Researcher: The residue that stands out here is the serine of the Asp-Ser-Leu motif, where an acyl carrier protein carries its phosphopantetheine arm. Our target is such a protein from Actinomycetes, and the binder is a nanobody.

The target sequence is MATYDEILRELPQIINKVAGTPIGEITPDKALVNDLQIDSLSMVEIVLVAEDTFNVKIPDEDLKDLVTISEVAGYIEREQA

The starting nanobody is QVQLVESGGGLVQAGGSLRLSCAASGRTISTYLIGWFRQAPGKERDIVAAINESGSRAYYADSVKGRFTISRDNAKNTVYLQMNSLKPEDTAVYYCNARESEGGLRYALDSWGQGTQVTVSS

Co-folded model of the target and the binder:
Amino acid sequence: MATYDEILRELPQIINKVAGTPIGEITPDKALVNDLQIDSLSMVEIVLVAEDTFNVKIPDEDLKDLVTISEVAGYIEREQA
Amino acid sequence: QVQLVESGGGLVQAGGSLRLSCAASGRTISTYLIGWFRQAPGKERDIVAAINESGSRAYYADSVKGRFTISRDNAKNTVYLQMNSLKPEDTAVYYCNARESEGGLRYALDSWGQGTQVTVSS
């Protein structure tokens, strides 16, 4: 079971690999769409990789409410096992 | 540069099936994340399904889960969308698009093709 801090370290790696966003731009307060400009195709792959990595499900209806890196990380921590 | 052409659409009764093809030319698609999108008249273009480079991960929008299956055949340089249990609300023009997700730079297609029309009658 990953801690919030571990998730915050791993999420930027996933985003960088899938979308190419520089690691230095991916901070907890950044919005995935509005700040990091992640397109919808990259977004769905990022979510799938995160689900596999953390053994969690992130339904589309919940994802809509998750705007920032920190919000996604908080969701993952709460919904793990 | 990769070019994608959609085909396989048509008119089908509700409950029926269609298989869409997204044929690639110019480059192999083995390093590309590929997605299917759809747009009904007066609506925004929405992602329906996506498949990663190896085919090991697939995404489906909640509205199509259990009914649609995305797959890839790298030997034919083609991605498929198998659509089962079709509903009138699936009526739309279907498009494919791609991104290269590795290698440090992201490359997406600059424009959408004409797509392939799917019409589901009740």

Modeller: Every structure and outcome here is computed, with effects on binding inferred from predicted complexes rather than measured. Numbering runs sequentially along each chain, with no antibody scheme. The starting nanobody lies against the target helix running from that serine, Ser40, to Asp52.

Researcher: The first trial takes the binder's glycine 35 to isoleucine in CDR1, arginine 57 to tyrosine in CDR2 and glutamate 102 to aspartate in CDR3. What is predicted?

Modeller: The set is expected to hurt badly, so the start remains the running best. No reliable pose emerges. Arg57 forms a salt bridge with the target's Asp52, which tyrosine cannot make, and isoleucine adds bulk near the target's Leu41. Either could be responsible.

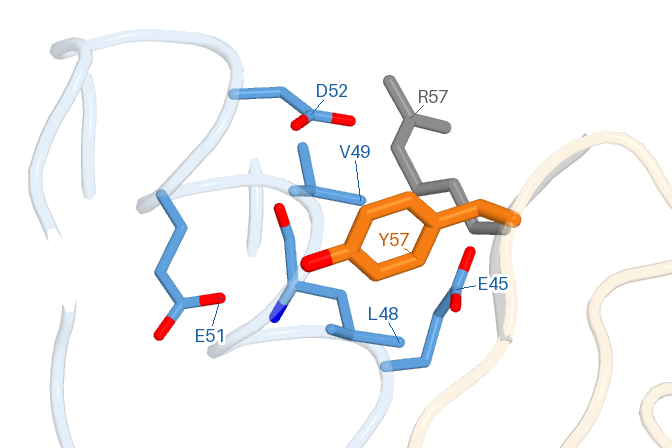
Arginine 57 to tyrosine near the target's Leu48, Val49 and Asp52, with the old side chain gray, the new one orange and target residues blue. In every panel, a dashed line is a polar contact in that particular model; the description keeps to bonds found in a majority of the models.

Researcher: What about leucine 33 to glutamine in CDR1, with serine 101 to glutamate in CDR3?

Modeller: These are expected to hurt greatly, leaving the placement uncertain. Leu33 rests on the target's Leu41 and Glu45, while Ser101 only grazes its Lys17 and Val18. A polar amide may suit Leu41 poorly, though the two replacements cannot be separated.

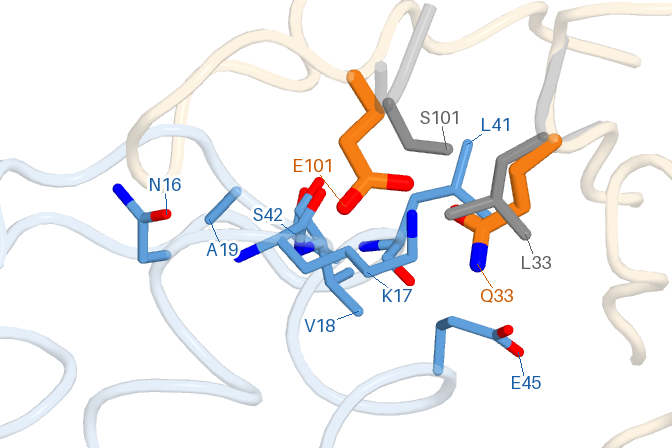
Leucine 33 to glutamine and serine 101 to glutamate, with the target's Lys17, Val18, Leu41 and Glu45.

Researcher: And within CDR3, arginine 99 to asparagine, serine 101 to aspartate and arginine 106 to lysine?

Modeller: Little difference is expected, and the running best stays. The nanobody docks differently. Position 99 gives up a salt bridge to the target's Asp39 and a hydrogen bond to its Ser42, while position 106 leaves the target's Ala19 to pair with Glu51. One set of contacts seems to substitute for another.

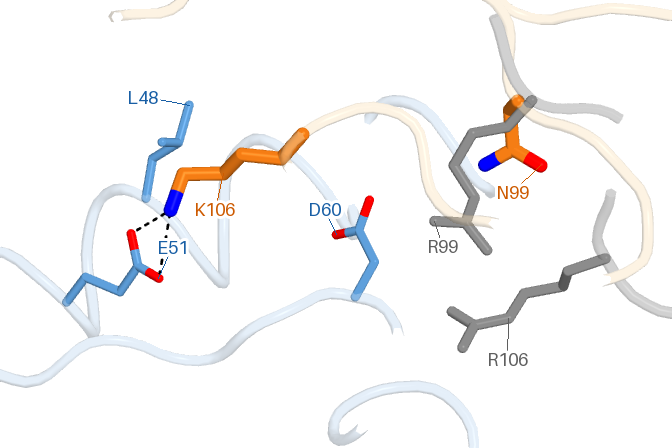
Arginine 106 to lysine and arginine 99 to asparagine, with the target's Leu48, Glu51 and Asp60.

Researcher: What does leucine 33 to phenylalanine do alone?

Modeller: It is expected to help a great deal, and becomes the running best. The ring keeps the target's Leu41 and Glu45 and also reaches Val44 and Leu48, probably covering this largely hydrophobic helix face more fully. The binder's framework Phe37 now meets the target's Leu41, and its Arg57 gains a salt bridge to the target's Glu51.

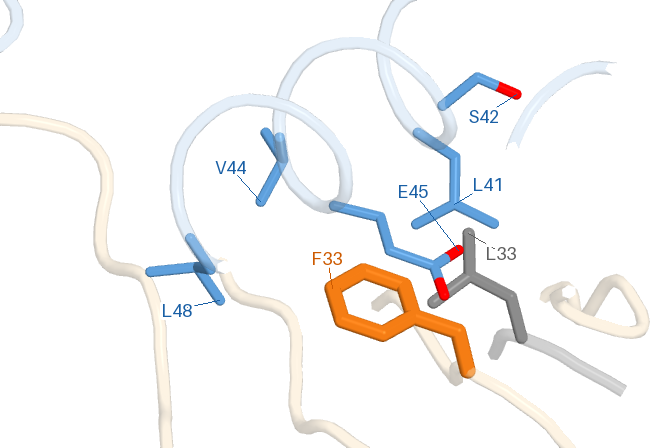
Leucine 33 to phenylalanine beside the target's Leu41, Val44, Glu45 and Leu48.

Researcher: How about phenylalanine 33 to tyrosine, with alanine 58 to phenylalanine in CDR2?

Modeller: The pair is expected to hurt severely, and no dependable complex appears. Tyrosine would bring a hydroxyl to the target's hydrophobic patch, and position 58, which only brushes its Leu48, may lack room for a ring. Neither explanation is tested alone.

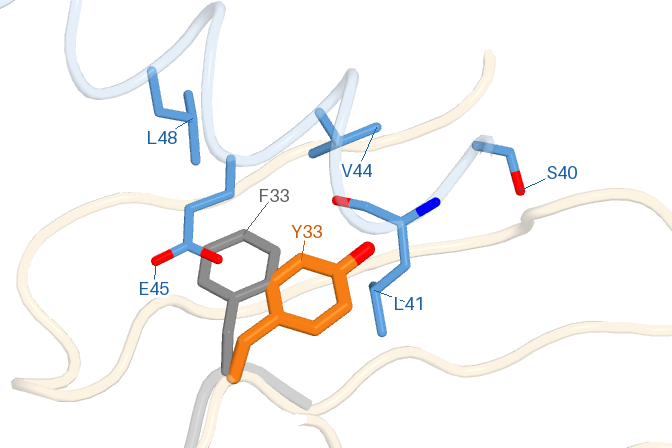
Phenylalanine 33 to tyrosine near the target's Leu41, Val44, Glu45 and Leu48.

Researcher: And tyrosine 59 to leucine, in CDR2?

Modeller: That single replacement is expected to hurt badly. Tyr59 lies against the target's Val44 and Asp60 and hydrogen-bonds to the latter, whereas with leucine there is no convincing pose. Leucine stays hydrophobic but lacks both ring and hydroxyl, which suggests that hydrophobicity alone is insufficient here.

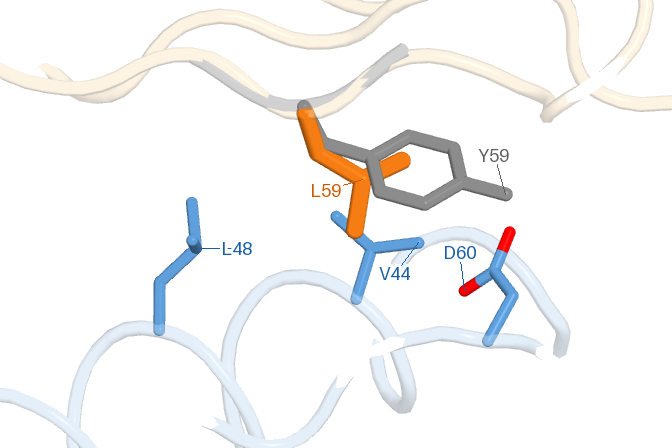
Tyrosine 59 to leucine near the target's Val44, Leu48 and Asp60.

Researcher: Suppose we take phenylalanine 33 to histidine, alanine 50 to methionine in CDR2, and serine 101 to valine?

Modeller: Together they are expected to hurt considerably. His33 hydrogen-bonds to the target's Glu45 but loses Leu41 and Val44. Met50 reaches the target's Val44, Glu45 and Leu48, yet the pose shifts and the binder's framework Ile47 comes away from the helix. Val101 makes no lasting contact. The new contacts apparently cannot repay the lost packing.

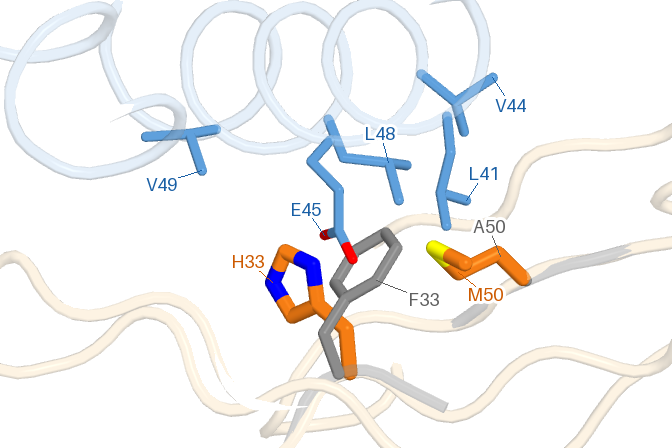
Phenylalanine 33 to histidine and alanine 50 to methionine, with the target's Leu41, Val44, Glu45 and Leu48.

Researcher: What of arginine 57 to methionine, plus alanine 98 to valine and leucine 109 to lysine in CDR3?

Modeller: This trial is expected to hurt. Met57 still touches the target's Asp52, but the salt bridges to Glu51 and Asp52 disappear, along with packing on Leu48. Positions 98 and 109 hardly engage the target before or after, so the lost charge is a plausible cause, though not an isolated one.

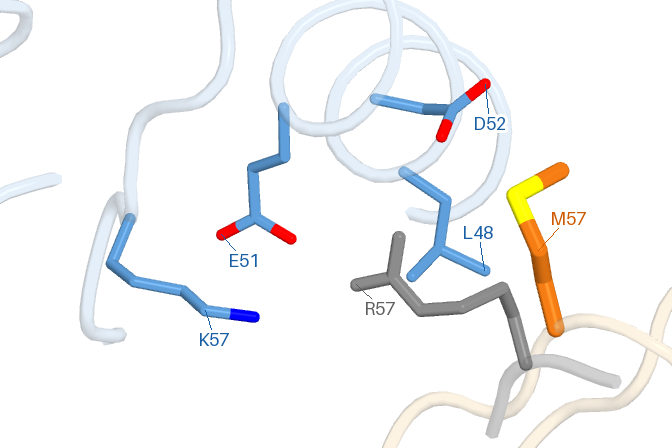
Arginine 57 to methionine beside the target's Leu48, Glu51, Asp52 and Lys57.

Researcher: What happens with arginine 99 to phenylalanine?

Modeller: It is expected to hurt greatly, with no pose that can be trusted. In the running best, Arg99 hydrogen-bonds to the target's Ser42 and the backbone of its Val18. A phenyl ring can make neither bond, so this spot probably prefers a polar group.

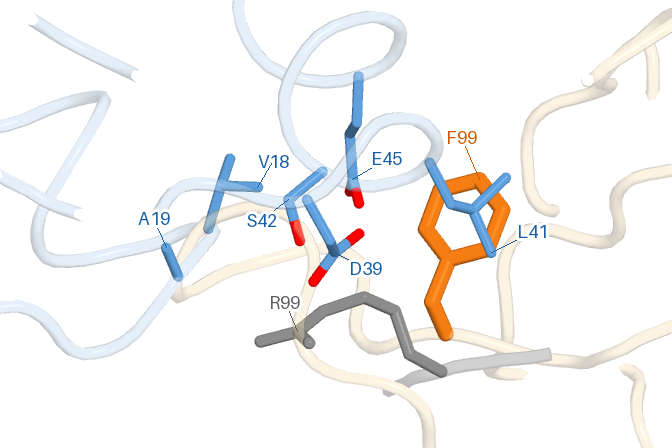
Arginine 99 to phenylalanine near the target's Val18, Asp39, Ser42 and Glu45.

Researcher: And glycine 35 to aspartate?

Modeller: This too is expected to hurt badly, leaving the docking unresolved. Gly35 scarcely touches the target's Leu41, but its small size may leave that leucine room. Aspartate would add both bulk and charge there.

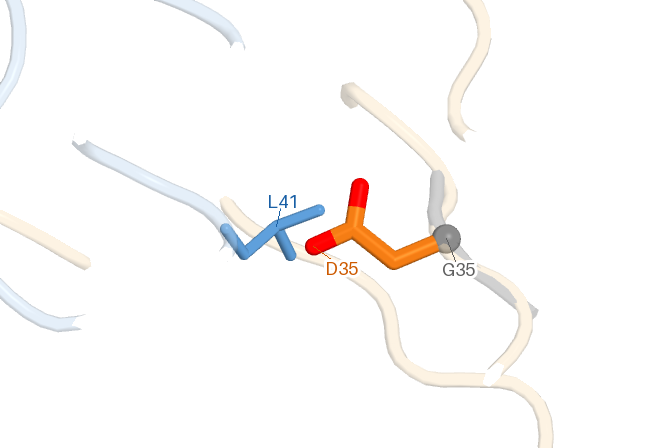
Glycine 35 to aspartate near the target's Leu41.

Researcher: How do glycine 103 to proline and leucine 109 to tryptophan fare, both in CDR3?

Modeller: No real change is expected, so the Phe33 design remains the running best. Gly103 makes a backbone hydrogen bond with the target's Lys17, while proline, which has no amide hydrogen, leans on Asn16 and Lys17 instead. The binder's Arg99 loses its bond to the target's Val18, and Trp109 finds no stable partner. Gains and losses seem to cancel.

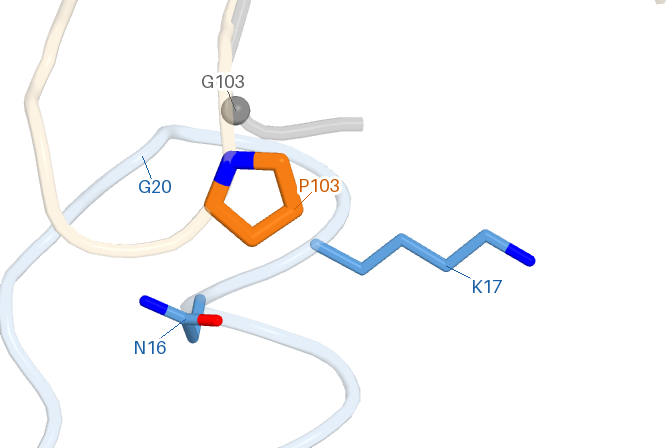
Glycine 103 to proline beside the target's Asn16, Lys17 and Gly20.

Researcher: What about phenylalanine 33 to lysine, alanine 98 to lysine and leucine 109 to tryptophan?

Modeller: They are expected to hurt severely, and the nanobody has no clear placement. Trp109 was tolerated in the previous trial, which casts suspicion on the lysines. Both put charge near the target's Leu41, and one removes the ring covering it.

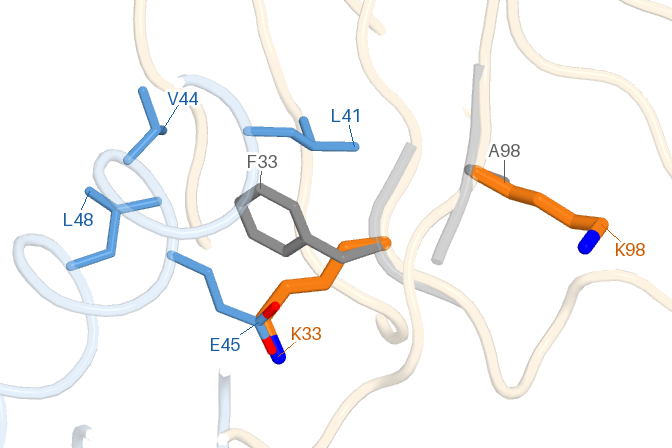
Phenylalanine 33 to lysine and alanine 98 to lysine, with the target's Leu41, Val44, Glu45 and Leu48.

Researcher: And arginine 99 to lysine, leucine 105 to aspartate and tyrosine 107 to leucine, all in CDR3?

Modeller: These are expected to help, and all pass into the running best. Lys99 keeps the bond to the backbone of the target's Val18, packs against Val18, Leu41 and Ser42, and adds a salt bridge to Glu45. Asp105 has no consistent contact, and Leu107 just skims the target's Ala19. The lysine offers the most visible explanation, but the credit belongs to the set.

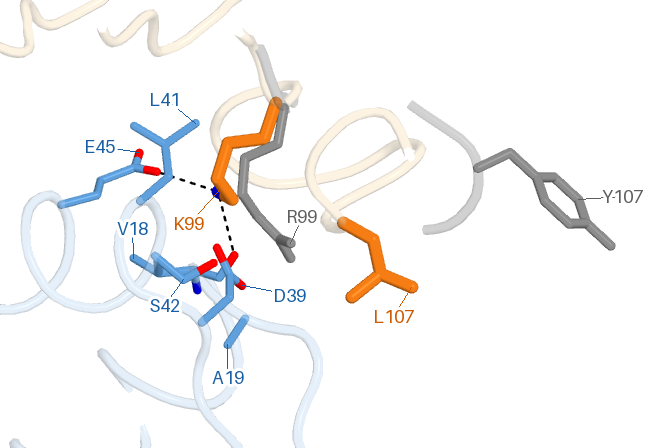
Arginine 99 to lysine and tyrosine 107 to leucine, with the target's Val18, Ala19, Ser42 and Glu45.

Researcher: What follows from alanine 58 to isoleucine, tyrosine 59 to asparagine and arginine 106 to glycine?

Modeller: The combination is expected to hurt a lot. Asn59 touches the target's Val44 and Leu48 but no longer bonds to Asp60, while positions 58 and 106 remain marginal. The binder's Ile47 also loses the target's Leu41. This fits the earlier leucine result, suggesting that tyrosine's reach to Asp60 matters.

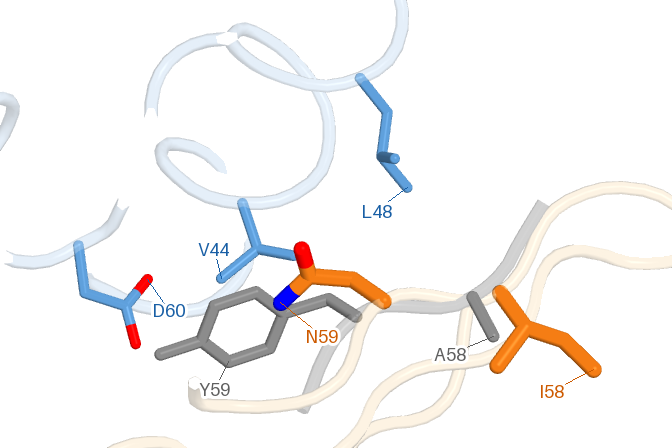
Tyrosine 59 to asparagine and alanine 58 to isoleucine, with the target's Val44, Leu48 and Asp60.

Researcher: And phenylalanine 33 to leucine in this background?

Modeller: Reverting is expected to hurt. Leucine holds the target's Leu41 and Glu45 but lets go of Val44 and Leu48. The pose shifts, and despite some new contacts, the binder's Phe37 leaves the target's Leu41 and its Arg57 loses the target's Glu51. The ring thus appears to position its neighbours as well.

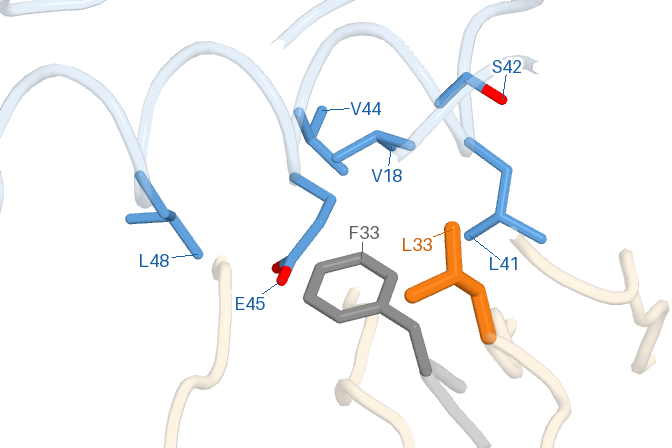
Phenylalanine 33 to leucine beside the target's Leu41, Val44, Glu45 and Leu48.

Researcher: How about phenylalanine 33 to tryptophan, glycine 35 to asparagine and lysine 99 to leucine?

Modeller: They are expected to hurt heavily, yielding no credible pose. The larger side chains at 33 and 35 may crowd the target's Leu41, and leucine cannot reproduce the lysine's bonds to the target's Val18 and Glu45. Tryptophan cannot be judged separately.

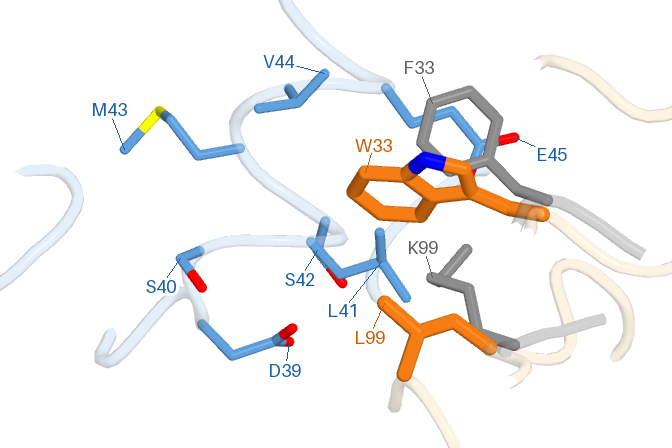
Phenylalanine 33 to tryptophan and lysine 99 to leucine, with the target's Leu41, Ser42, Val44 and Glu45.

Researcher: What about leucine 107 to proline and aspartate 110 to threonine, in CDR3?

Modeller: The pair is expected to help and joins the running best. Position 107 still only grazes the target's Ala19, and 110 makes no regular contact. Elsewhere, the binder's Phe37, Asn97 and Ser101 gain contacts with the target's Ser40, Leu41 and Val18 respectively, although Lys99 loses some packing. The effect may be indirect, through the loop's shape.

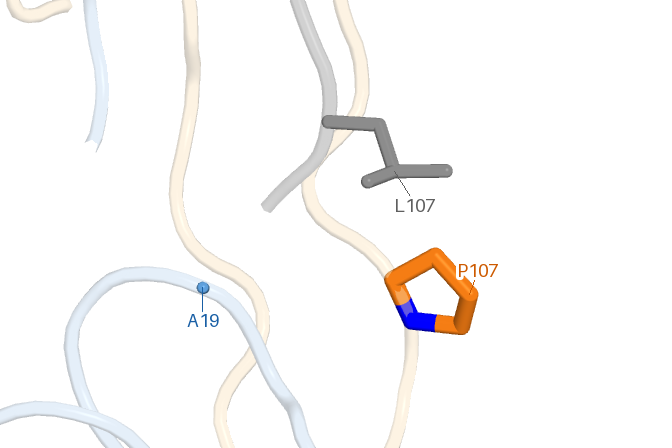
Leucine 107 to proline near the target's Ala19.

Researcher: And isoleucine 34 to valine in CDR1, with glutamate 102 to tyrosine and leucine 109 to glutamate?

Modeller: These are expected to help, and all are kept. Val34 stays at the fringe of the target's Leu41, Tyr102 brushes its Lys17, and Glu109 has no settled contact. The binder's Ala108 newly meets the target's Ala19, but the contacts do not otherwise explain the gain.

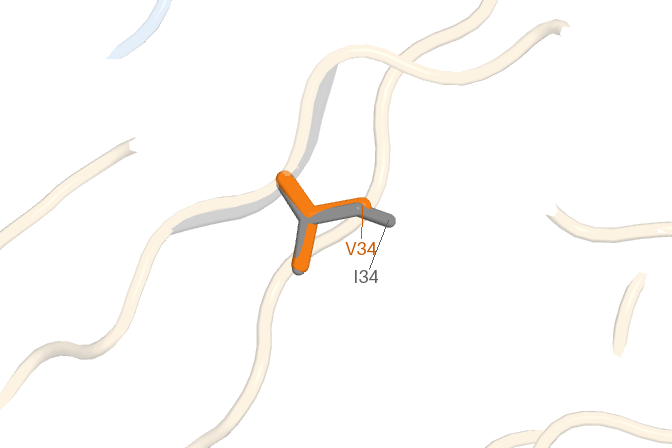
Isoleucine 34 to valine, with no target residue close enough to be drawn.

Researcher: Which design is best overall?

Modeller: That one, which is predicted to bind far better than the start, with a confidently modelled interface. It carries Phe33, Val34, Lys99, Tyr102, Asp105, Pro107, Glu109 and Thr110.

Its sequence is QVQLVESGGGLVQAGGSLRLSCAASGRTISTYFVGWFRQAPGKERDIVAAINESGSRAYYADSVKGRFTISRDNAKNTVYLQMNSLKPEDTAVYYCNAKESYGGDRPAETSWGQGTQVTVSS

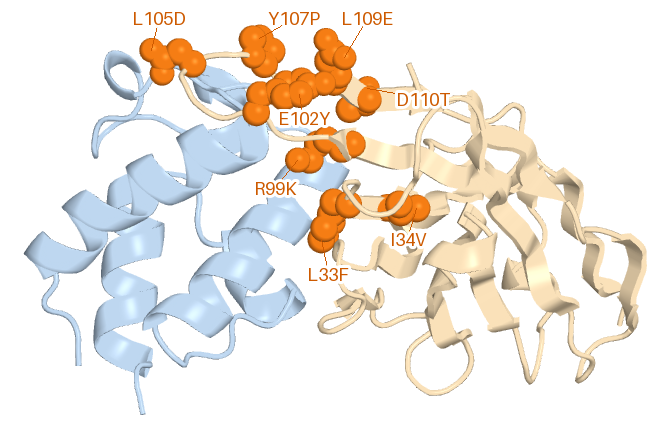
The whole final complex, with the target pale blue, the binder pale orange and side chains that differ from the start as orange spheres.

Researcher: So what does this target want from a binder?

Modeller: The predictions favor hydrophobic cover for the target's Leu41, Val44 and Leu48, supplied by phenylalanine at binder position 33 with support from framework Phe37 and Ile47. Around that patch, they favor partners for the target's acidic residues: arginine at 57 for Glu51 and Asp52, tyrosine at 59 for Asp60, and lysine at 99 for Glu45 and the Val18 backbone. CDR3 extends the interface, with the binder's Ser101, Asp105 and Ala108 hydrogen-bonding to the target's stretch from Asn16 to Ile23.

Single replacements argue against leucine at binder positions 33 or 59, phenylalanine at 99 and aspartate at 35. Less directly, the combined trials favor keeping glycine at 35, and avoiding polar side chains at 33 or the loss of positive charge at 57.